The target is eukaryotic translation initiation factor 1b.

Target sequence: MSTIQNLQSFDPFADATKGDDLLPAGTEDYIHIRIQQRNGRKTLTTVQGIADDYDKKKLVKAFKKKFACNGTVIEHPEYGEVIQLQGDQRKNICQFLLEVGIVKEEQLKVHGF

Starting antibody Fv, numbered sequentially along each chain: VH: QVQLVQSGAEVKKPGSSVKVSCKASGGTLSESKVSWVRQAPGQGLEWMGWILQIIDTANYAQKFQGRVIITADESSNTAYMELNSLKSEDTAVYYCAKQIAIRDSDSGEFLGPALGIWGQGTMVTVSS VL: DIVLTQTPLSLPVSLGDQASISCRSSQSLVDSLGNTYLHWYLQKPGQSPKLLIYKASNRFSGVPDRFSGSGSGTDFTLKISRVEAEDLGVYFCSQDINHDSITFGAGTKLELK

Computed backbone of the complex, before any changes:
């Protein structure tokens, strides 16, 4: 059973890897899609590991339009550019990325299901 | 049903450029990859690159990097391939091909992308 | 680059014959989930290519059941159980295991004896 998600001040990754998120960052060439639930705040979805050849700001623009949500690109000291979207967008992100053909199913690791 | 219609045949001199258009009807191009593939007379198929307009991204085969520019115009639902510094070996039929999402008809499960819709081809002849 | 080698390059047949076309890849086309990224196209005389088989063995919509694809890893076969006149043309295999590029085999011309 995944551990209960804990609220973090700003670092979306501080406790996101507990429970079924135990894979160390950078040990696999995966795209990690994670959910973070904050006490008293809306759920966030993060997307880590999309290839550097893709402009994450353009991706966020497309996600915001398609999913009708807020979103931004954040810079993480270890993981680099990470996409952050408002709400639980895990299913929407996977569907979009597979259908437009910029990722393969084997590359996707969805956490917190 | 999506159809792709390409611009007409062209005859070009070495060193010039060509821009081939690919217009879609019955659906949009912006949310799927549009590839360009060429075929020299009597030869096989050679992939040149694709564009995915929704994220404003194009990717090119290394052989054509620096000579090919693939673009799209959402308002006209048209993709373009421009090939610069033409040589006689660039004589070929140029195809556009749209990626489709194949799904299981019963479950709706995504089975994968494939180049399922092709334009009619555009002959480009490069001769001195 | 991944190289696809088709054999034979020319396959003379009589109508009603069984035909078999081979495609060999320089690298495995199977991912960690078992998905196979090998596809077959038919180009009839004077026409653009048309998708015939996707993911090694799946017939595209409208493709008769006399066409079958098989194989895994690096070795793939397209079979036509009973050749008809409309089947004449050039068959290409293709691969897209890396989502950012496509390569094609050289083609196999199926023609009347």
């Amino acid at each position: 059973m995944s551990t209960i998600q804990n609220l973090q001040s700003f670092d979306p990754f501080a406790d996101a890897t507990k429970g079924d998120d135990l894979l160390p960052a950078g040990t696999e060439d995966y795209i990690h899609i994670r959910i973070q639930q904050r006490n008293g705040r809306k759920t966030l979805t993060t997307v880590q590991g999309i290839a550097d050849d893709y402009d994450k700001k353009k991706l966020v623009k497309a996600f915001k339009k398609k999913f009708a949500c807020n979103g931004t690109v954040i810079e993480h000291p270890e993981y680099g550019e990470v996409i952050q979207l408002q709400g639980d967008q895990r299913k929407n992100i996977c569907q979009f990325l597979l259908e437009v053909g910029i990722v393969k199913e084997e590359q996707l690791k969805v956490h917190g299901f | 049903q999506v159809q792709l219609v390409q611009s007409g045949a062209e005859v070009k001199k070495p060193g010039s450029s060509v821009k081939v258009s690919c217009k879609a009807s019955g659906g949009t191009l912006s949310e799927s990859k549009v590839s360009w593939v060429r075929q020299a007379p009597g030869q096989g198929l050679e992939w040149m690159g694709w564009i995915l307009q929704i994220i404003d991204t194009a990717n090119y085969a290394q052989k054509f990097q620096g000579r090919v520019i693939i673009t799209a115009d959402e308002s006209s639902n048209t993709a373009y391939m421009e090939l610069n510094s033409l040589k006689s070996e660039d004589t070929a039929v140029y195809y556009c091909a749209k990626q489709i999402a194949i799904r299981d008809s019963d479950s709706g499960e995504f089975l994968g992308p494939a180049l399922g819709i092709w334009g009619q081809g555009t002959m480009v002849t490069v001769s001195s | 680059d991944i190289v696809l080698t088709q054999t034979p390059l020319s396959l003379p047949v009589s109508l009603g014959d069984q035909a078999s076309i081979s495609c060999r890849s320089s690298q495995s086309l199977v991912d960690s989930l078992g998905n196979t990224y090998l596809h077959w196209y038919l180009q009839k005389p004077g026409q653009s290519p048309k998708l015939l088989i996707y993911k090694a063995s799946n017939r595209f919509s409208g493709v008769p059941d006399r066409f079958s694809g098989s194989g895994s890893g690096t070795d793939f076969t397209l079979k036509i159980s009973r050749v008809e006149a409309e089947d004449l043309g050039v068959y290409f295999c293709s691969q897209d295991i890396n989502h950012d590029s496509i390569t094609f085999g050289a083609g196999t011309k199926l023609e009347l004896k």

All structures and binding effects described here are predictions from modelled interfaces, and none has been measured.

Round 1 makes the swap heavy-chain I55E in the starting design, which serves as the first reference. The isoleucine, in CDR-H2, rests against the target's Y54, L59 and I102. The variant is a far poorer predicted binder and is set aside. It has no reliable pose, so its contacts cannot be read. A likely explanation is that a carboxylate among these hydrophobic side chains gives up water without finding a charged partner.

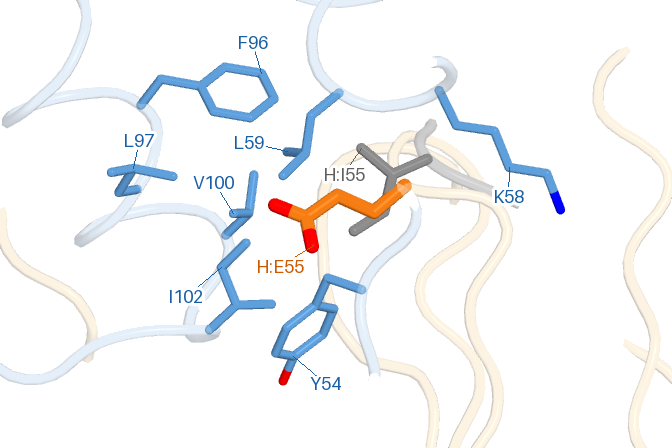
Heavy-chain I55E laid onto the earlier pose near target Y54, L59 and I102, with the old side chain gray, the new one orange and target residues blue. Only one of the repeated predictions is pictured each time, with dashes for its possible hydrogen bonds; some don't hold up in repeat predictions, and the text doesn't count them.

Round 2 combines heavy-chain L52M with light-chain D31E and Y37F. In the reference, L52 lies against target V100, D31 sits close to the like-charged target E106, and Y37 leans on target K104. This design ranks far worse and is dropped. Although each swap is chemically mild, together they leave no dependable model of the complex, and the loss cannot be assigned to any one of them.

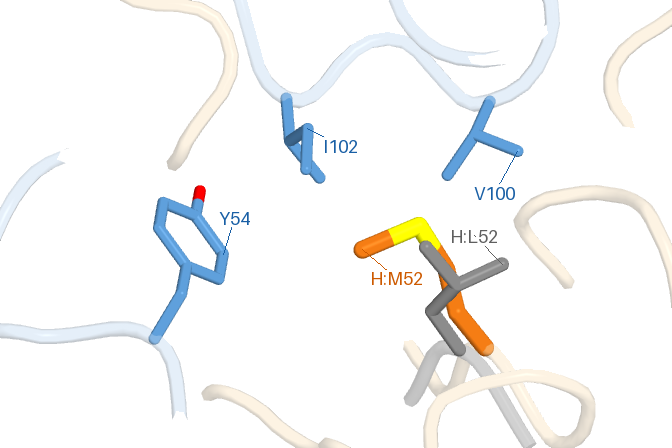
Heavy-chain L52M with target Y54, V100 and I102.

Round 3 tries heavy-chain A58I, at a CDR-H2 position that makes no consistent contact with the target. The result is a better predicted binder, which becomes the reference. The isoleucine makes no consistent contact either, so the interface does not explain the gain. The larger, branched side chain may help support the loop.

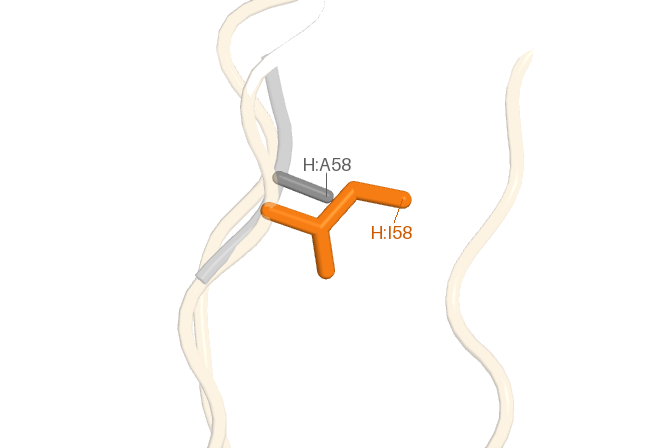
Heavy-chain A58I, with no target residue near enough to be drawn.

Round 4 introduces heavy-chain P113T in CDR-H3, where the proline only grazes target L98 and E99. The variant ranks better, and the swap is carried forward. Threonine grazes the same residues, while light-chain H99 loses its hydrogen bond to the backbone of target I102. These contacts do not account for the improvement, though removing proline's backbone constraint could let the loop settle more comfortably.

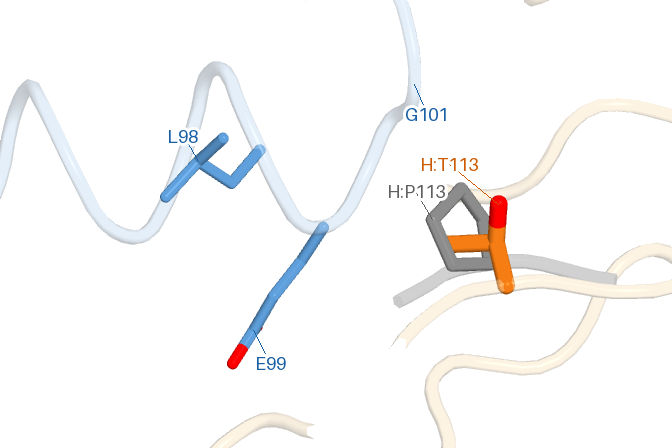
Heavy-chain P113T beside target L98, E99 and G101.

In round 5 the swap is heavy-chain I54E, replacing an isoleucine that contacts A62, K66 and F96 on the target's helices. Predicted binding is far poorer, so isoleucine stays. The glutamate still meets A62 and F96 and forms a salt bridge with K66, and light-chain H99 regains its bond to the target's I102 backbone. The new polar contacts probably cannot repay the cost of pressing a charge against alanine and phenylalanine.

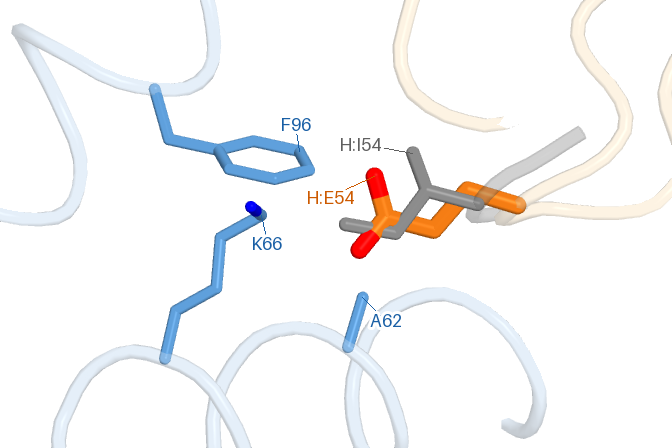
Heavy-chain I54E among target A62, K66 and F96.

Round 6 tests light-chain N35K in CDR-L1, where the asparagine hydrogen-bonds to target E105. The design ranks about level with the reference and is not adopted. Lysine turns the hydrogen bond into a salt bridge with the same glutamate. Water may screen this pair enough that the charge adds little.

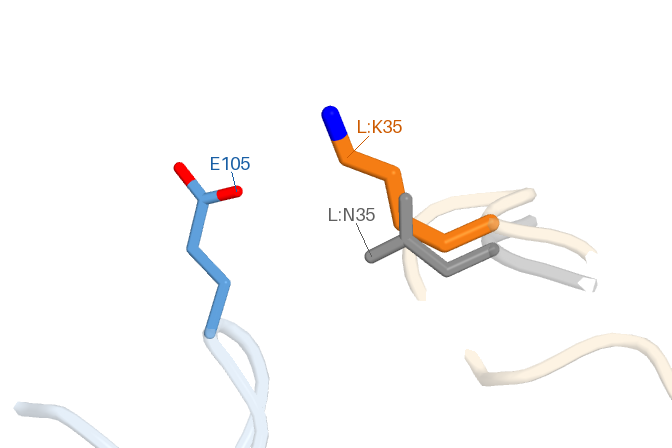
Light-chain N35K next to target E105.

Round 7 makes light-chain H99D in CDR-L3, where the histidine lies against target I102. This is a poorer predicted binder, and the reference holds. Aspartate hydrogen-bonds to target Y54 but gives up the packing on I102, and heavy-chain Q99 loses its bond to the backbone of target E99. A short, charged side chain seems a poor cover for this nonpolar part of the target's loop.

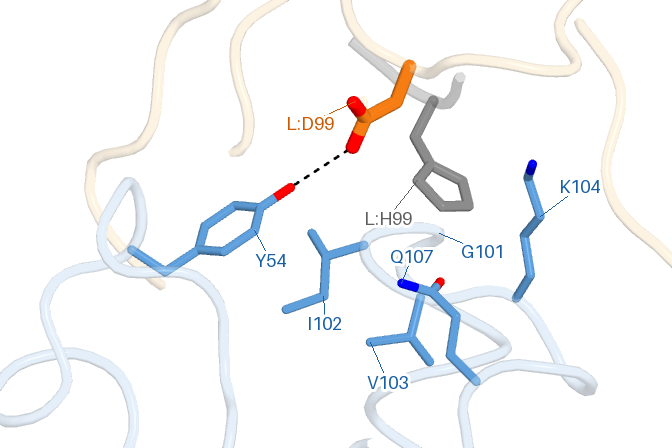
Light-chain H99D near target Y54, I102, V103 and K104.

Round 8 puts in heavy-chain L52F alone, enlarging the residue that rests on target V100. The variant ranks far worse and is discarded. Phenylalanine reaches I102 as well as V100, but heavy-chain E31 loses its packing and salt bridge with target K66. The ring may fit less well than leucine and disturb the seating of the neighbouring loop.

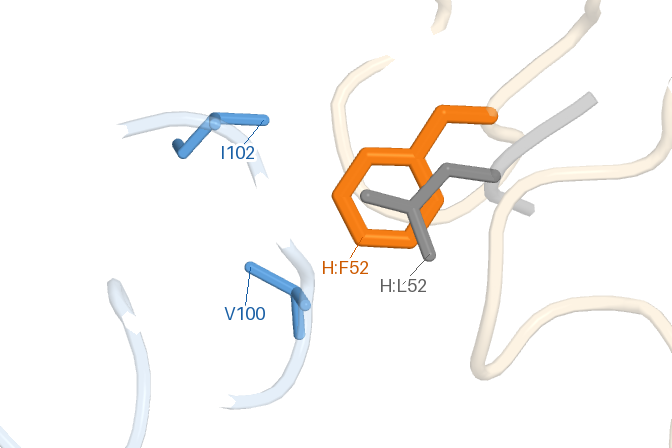
Heavy-chain L52F with target V100 and I102.

Round 9 brings together heavy-chain L52V and F110Y with light-chain D31P. Beforehand, L52 contacts target V100, F110 in CDR-H3 covers target L98 and E99, and D31 abuts target E106. The combination is a far poorer predicted binder, and none of it is kept.

The pose shifts. Valine still meets V100, proline only brushes E106, and tyrosine lies against target C94, Q95 and L98, hydrogen-bonding to Q95. Heavy-chain E31 gains contact with target F96, and heavy-chain K33 and K98 form new polar links to target E99. However, heavy-chain I55 leaves target I102, T57 leaves target Y54, and Q99 loses its bond to the target's E99 backbone. Loosening the CDR-H2 packing plausibly outweighs the gains, but no single swap can be blamed.

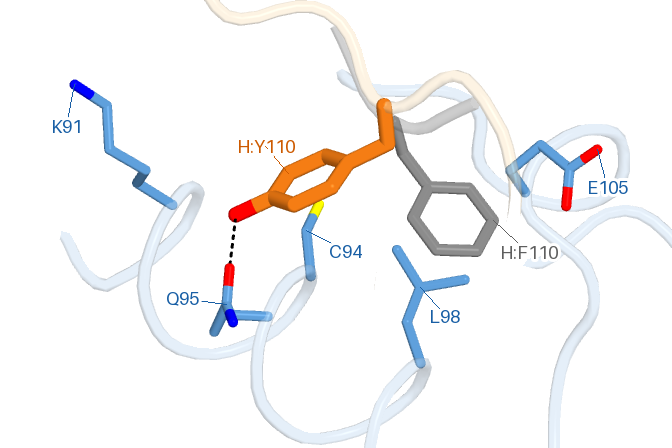
Heavy-chain F110Y, with the old binder laid onto the new pose, near target C94, Q95 and L98.

Round 10 joins heavy-chain T57A to light-chain D31Q and H99Y. The old residues contact target Y54, E106 and I102, respectively. The ranking is essentially unchanged, so the reference remains. Alanine keeps the Y54 contact and glutamine meets E106 without the charge repulsion, while tyrosine only skims the target's G101 to K104 loop and Q107. Hydrogen bonds to E106 pass from light-chain S32 to light-chain N35 and Y37, and heavy-chain Q99 loses its bond to the target's E99 backbone. Gains and losses may simply cancel.

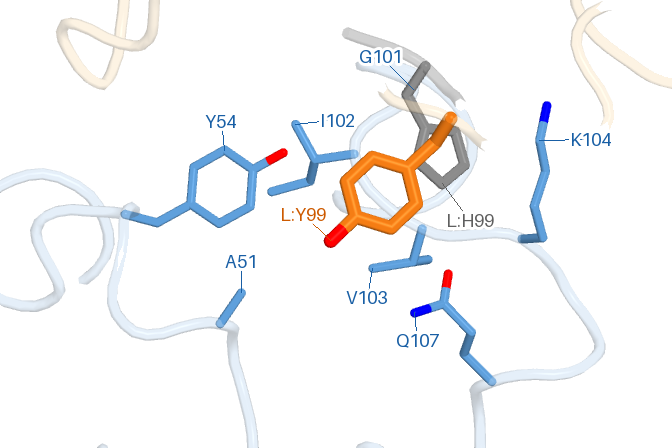
Light-chain H99Y near target Y54, G101, I102, V103, K104 and Q107.

Round 11 applies heavy-chain L52P and I54L with light-chain S32G. In the reference, L52 rests on target V100, I54 meets target A62, K66 and F96, and S32 hydrogen-bonds to target E106. The design ranks far worse and goes no further. No trustworthy pose emerges. Proline could distort CDR-H2, and glycine removes a bonding hydroxyl, but the effects cannot be separated.

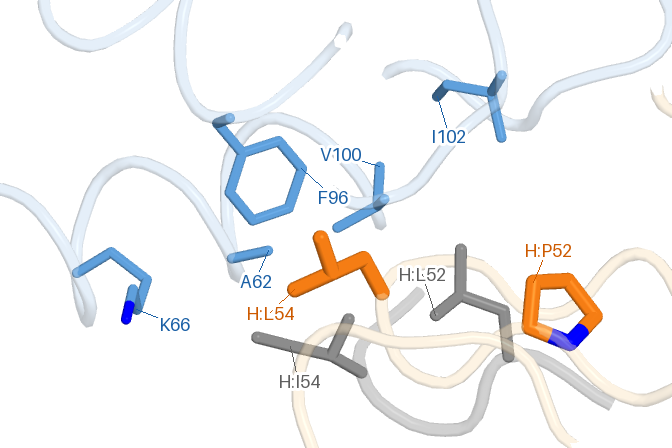
Heavy-chain I54L and L52P laid onto the earlier pose near target A62, K66, F96, V100 and I102.

Round 12 combines heavy-chain T57A and A101V with light-chain H99P, whose old residues touch target Y54, E99 and I102, respectively. A better predicted binder results, and all three swaps enter the reference. Alanine and valine keep the Y54 and E99 contacts, while proline extends across I102, V103 and K104. The gain comes even though light-chain D100 now approaches the like-charged target D53. A compact nonpolar ring may suit this loop better than aspartate or bulky tyrosine does, although the credit belongs to the set as a whole.

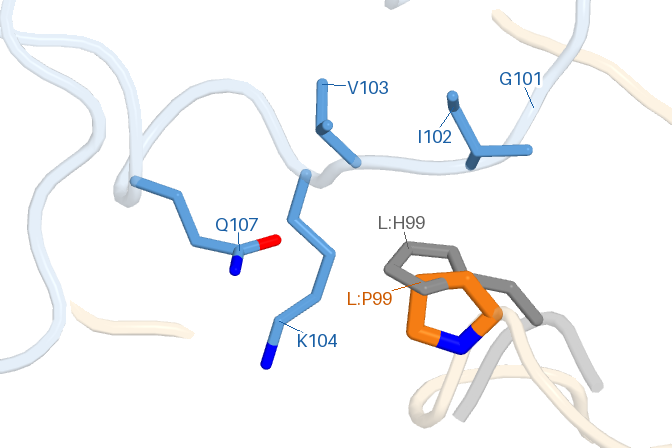
Light-chain H99P along target G101, I102, V103, K104 and Q107.

Round 13 tries heavy-chain D56E with light-chain I97L and N98T. D56 packs and forms a salt bridge with target K58, I97 grazes target K104, and N98 has no consistent partner. Predicted binding stays about the same, and the swaps are left out. Glutamate preserves the K58 interactions, and both new light-chain residues only brush K104. Light-chain D96 gains a salt bridge and a backbone hydrogen bond with K104, and light-chain D100 is no longer close to target D53. These contacts look helpful and do not explain the lack of improvement.

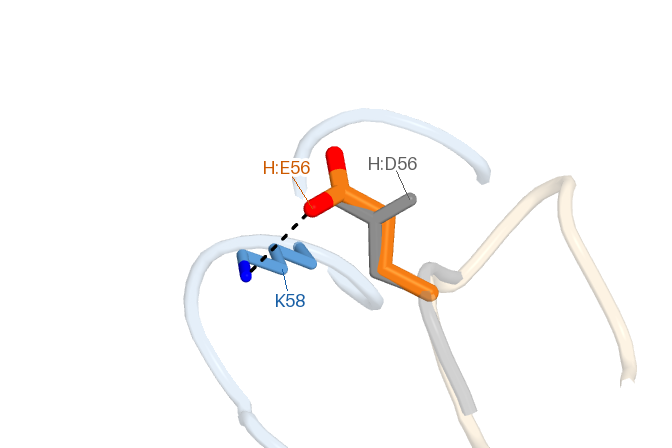
Heavy-chain D56E beside target K58.

Round 14 makes heavy-chain I55F, where the isoleucine now nestles among target Y54, K58, L59 and I102. The variant ranks far worse, leaving the reference in place. Phenylalanine keeps those contacts, adds target F96 and V100, and makes a backbone hydrogen bond with target D55. Light-chain D96 again bonds to target K104. Yet heavy-chain E31 stops packing on target K66, heavy-chain I54 leaves target F96, and light-chain P99 leaves target V103. The ring probably crowds its neighbours away from the surface. Taken with I55E, this suggests that the site selects for both size and hydrophobicity.

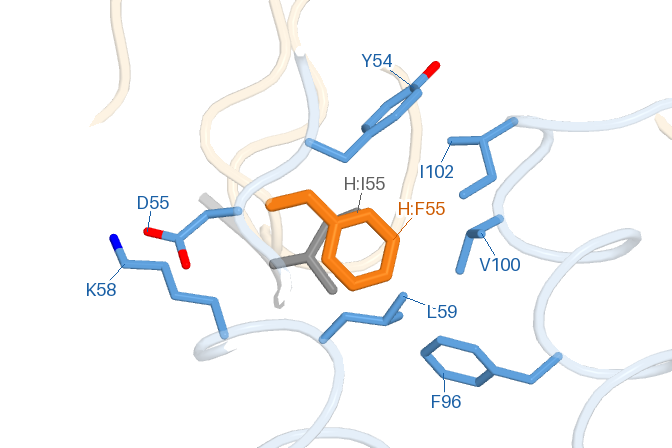
Heavy-chain I55F among target Y54, D55, K58, L59, F96, V100 and I102.

The best design overall is the reference from round 12, carrying heavy-chain T57A, A58I, A101V and P113T and light-chain H99P. It is a far better predicted binder than the start, and its interface is modelled with confidence.

Final sequence: VH: QVQLVQSGAEVKKPGSSVKVSCKASGGTLSESKVSWVRQAPGQGLEWMGWILQIIDAINYAQKFQGRVIITADESSNTAYMELNSLKSEDTAVYYCAKQIVIRDSDSGEFLGTALGIWGQGTMVTVSS VL: DIVLTQTPLSLPVSLGDQASISCRSSQSLVDSLGNTYLHWYLQKPGQSPKLLIYKASNRFSGVPDRFSGSGSGTDFTLKISRVEAEDLGVYFCSQDINPDSITFGAGTKLELK

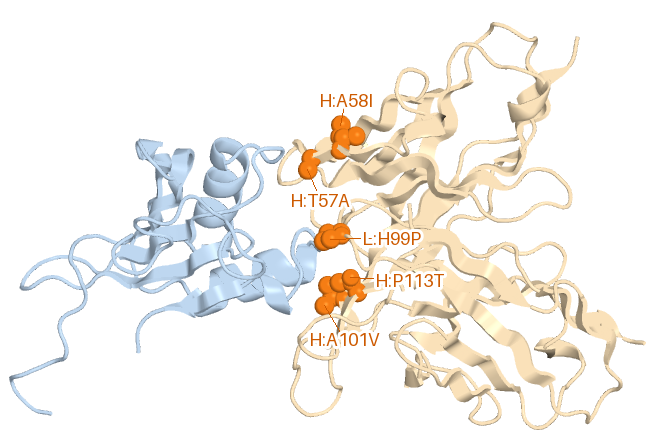
The whole final complex, with the target pale blue, the binder pale orange and side chains that differ from the start as orange spheres.

The predictions favor a core of medium-sized aliphatic side chains in CDR-H2: heavy-chain L52 on target V100, I54 on target A62 and F96, and I55 against target Y54, L59 and I102. Charge at 54 or 55 and phenylalanine at 52 or 55 are best avoided. Every design that alters L52 ranks far worse, though only L52F is tested alone.

Around that core, the favored design keeps acidic heavy-chain E31 and D56 opposite target K66 and K58, and basic R103 opposite target E99. Heavy-chain K33 and Q99 bond to the target backbone from E99 to G101, and F110 covers target L98 and E99. In the light chain, polar S32 and N35 meet target E106 and E105. Light-chain position 99 appears to suit compact, uncharged packing along target I102 to K104, and aspartate is disfavored there.

Added salt bridges or broader contacts do not by themselves improve the ranking. The predictions instead favor preserving the core's fit while varying the positions around it, including those with little direct contact, as with heavy-chain I58 and T113.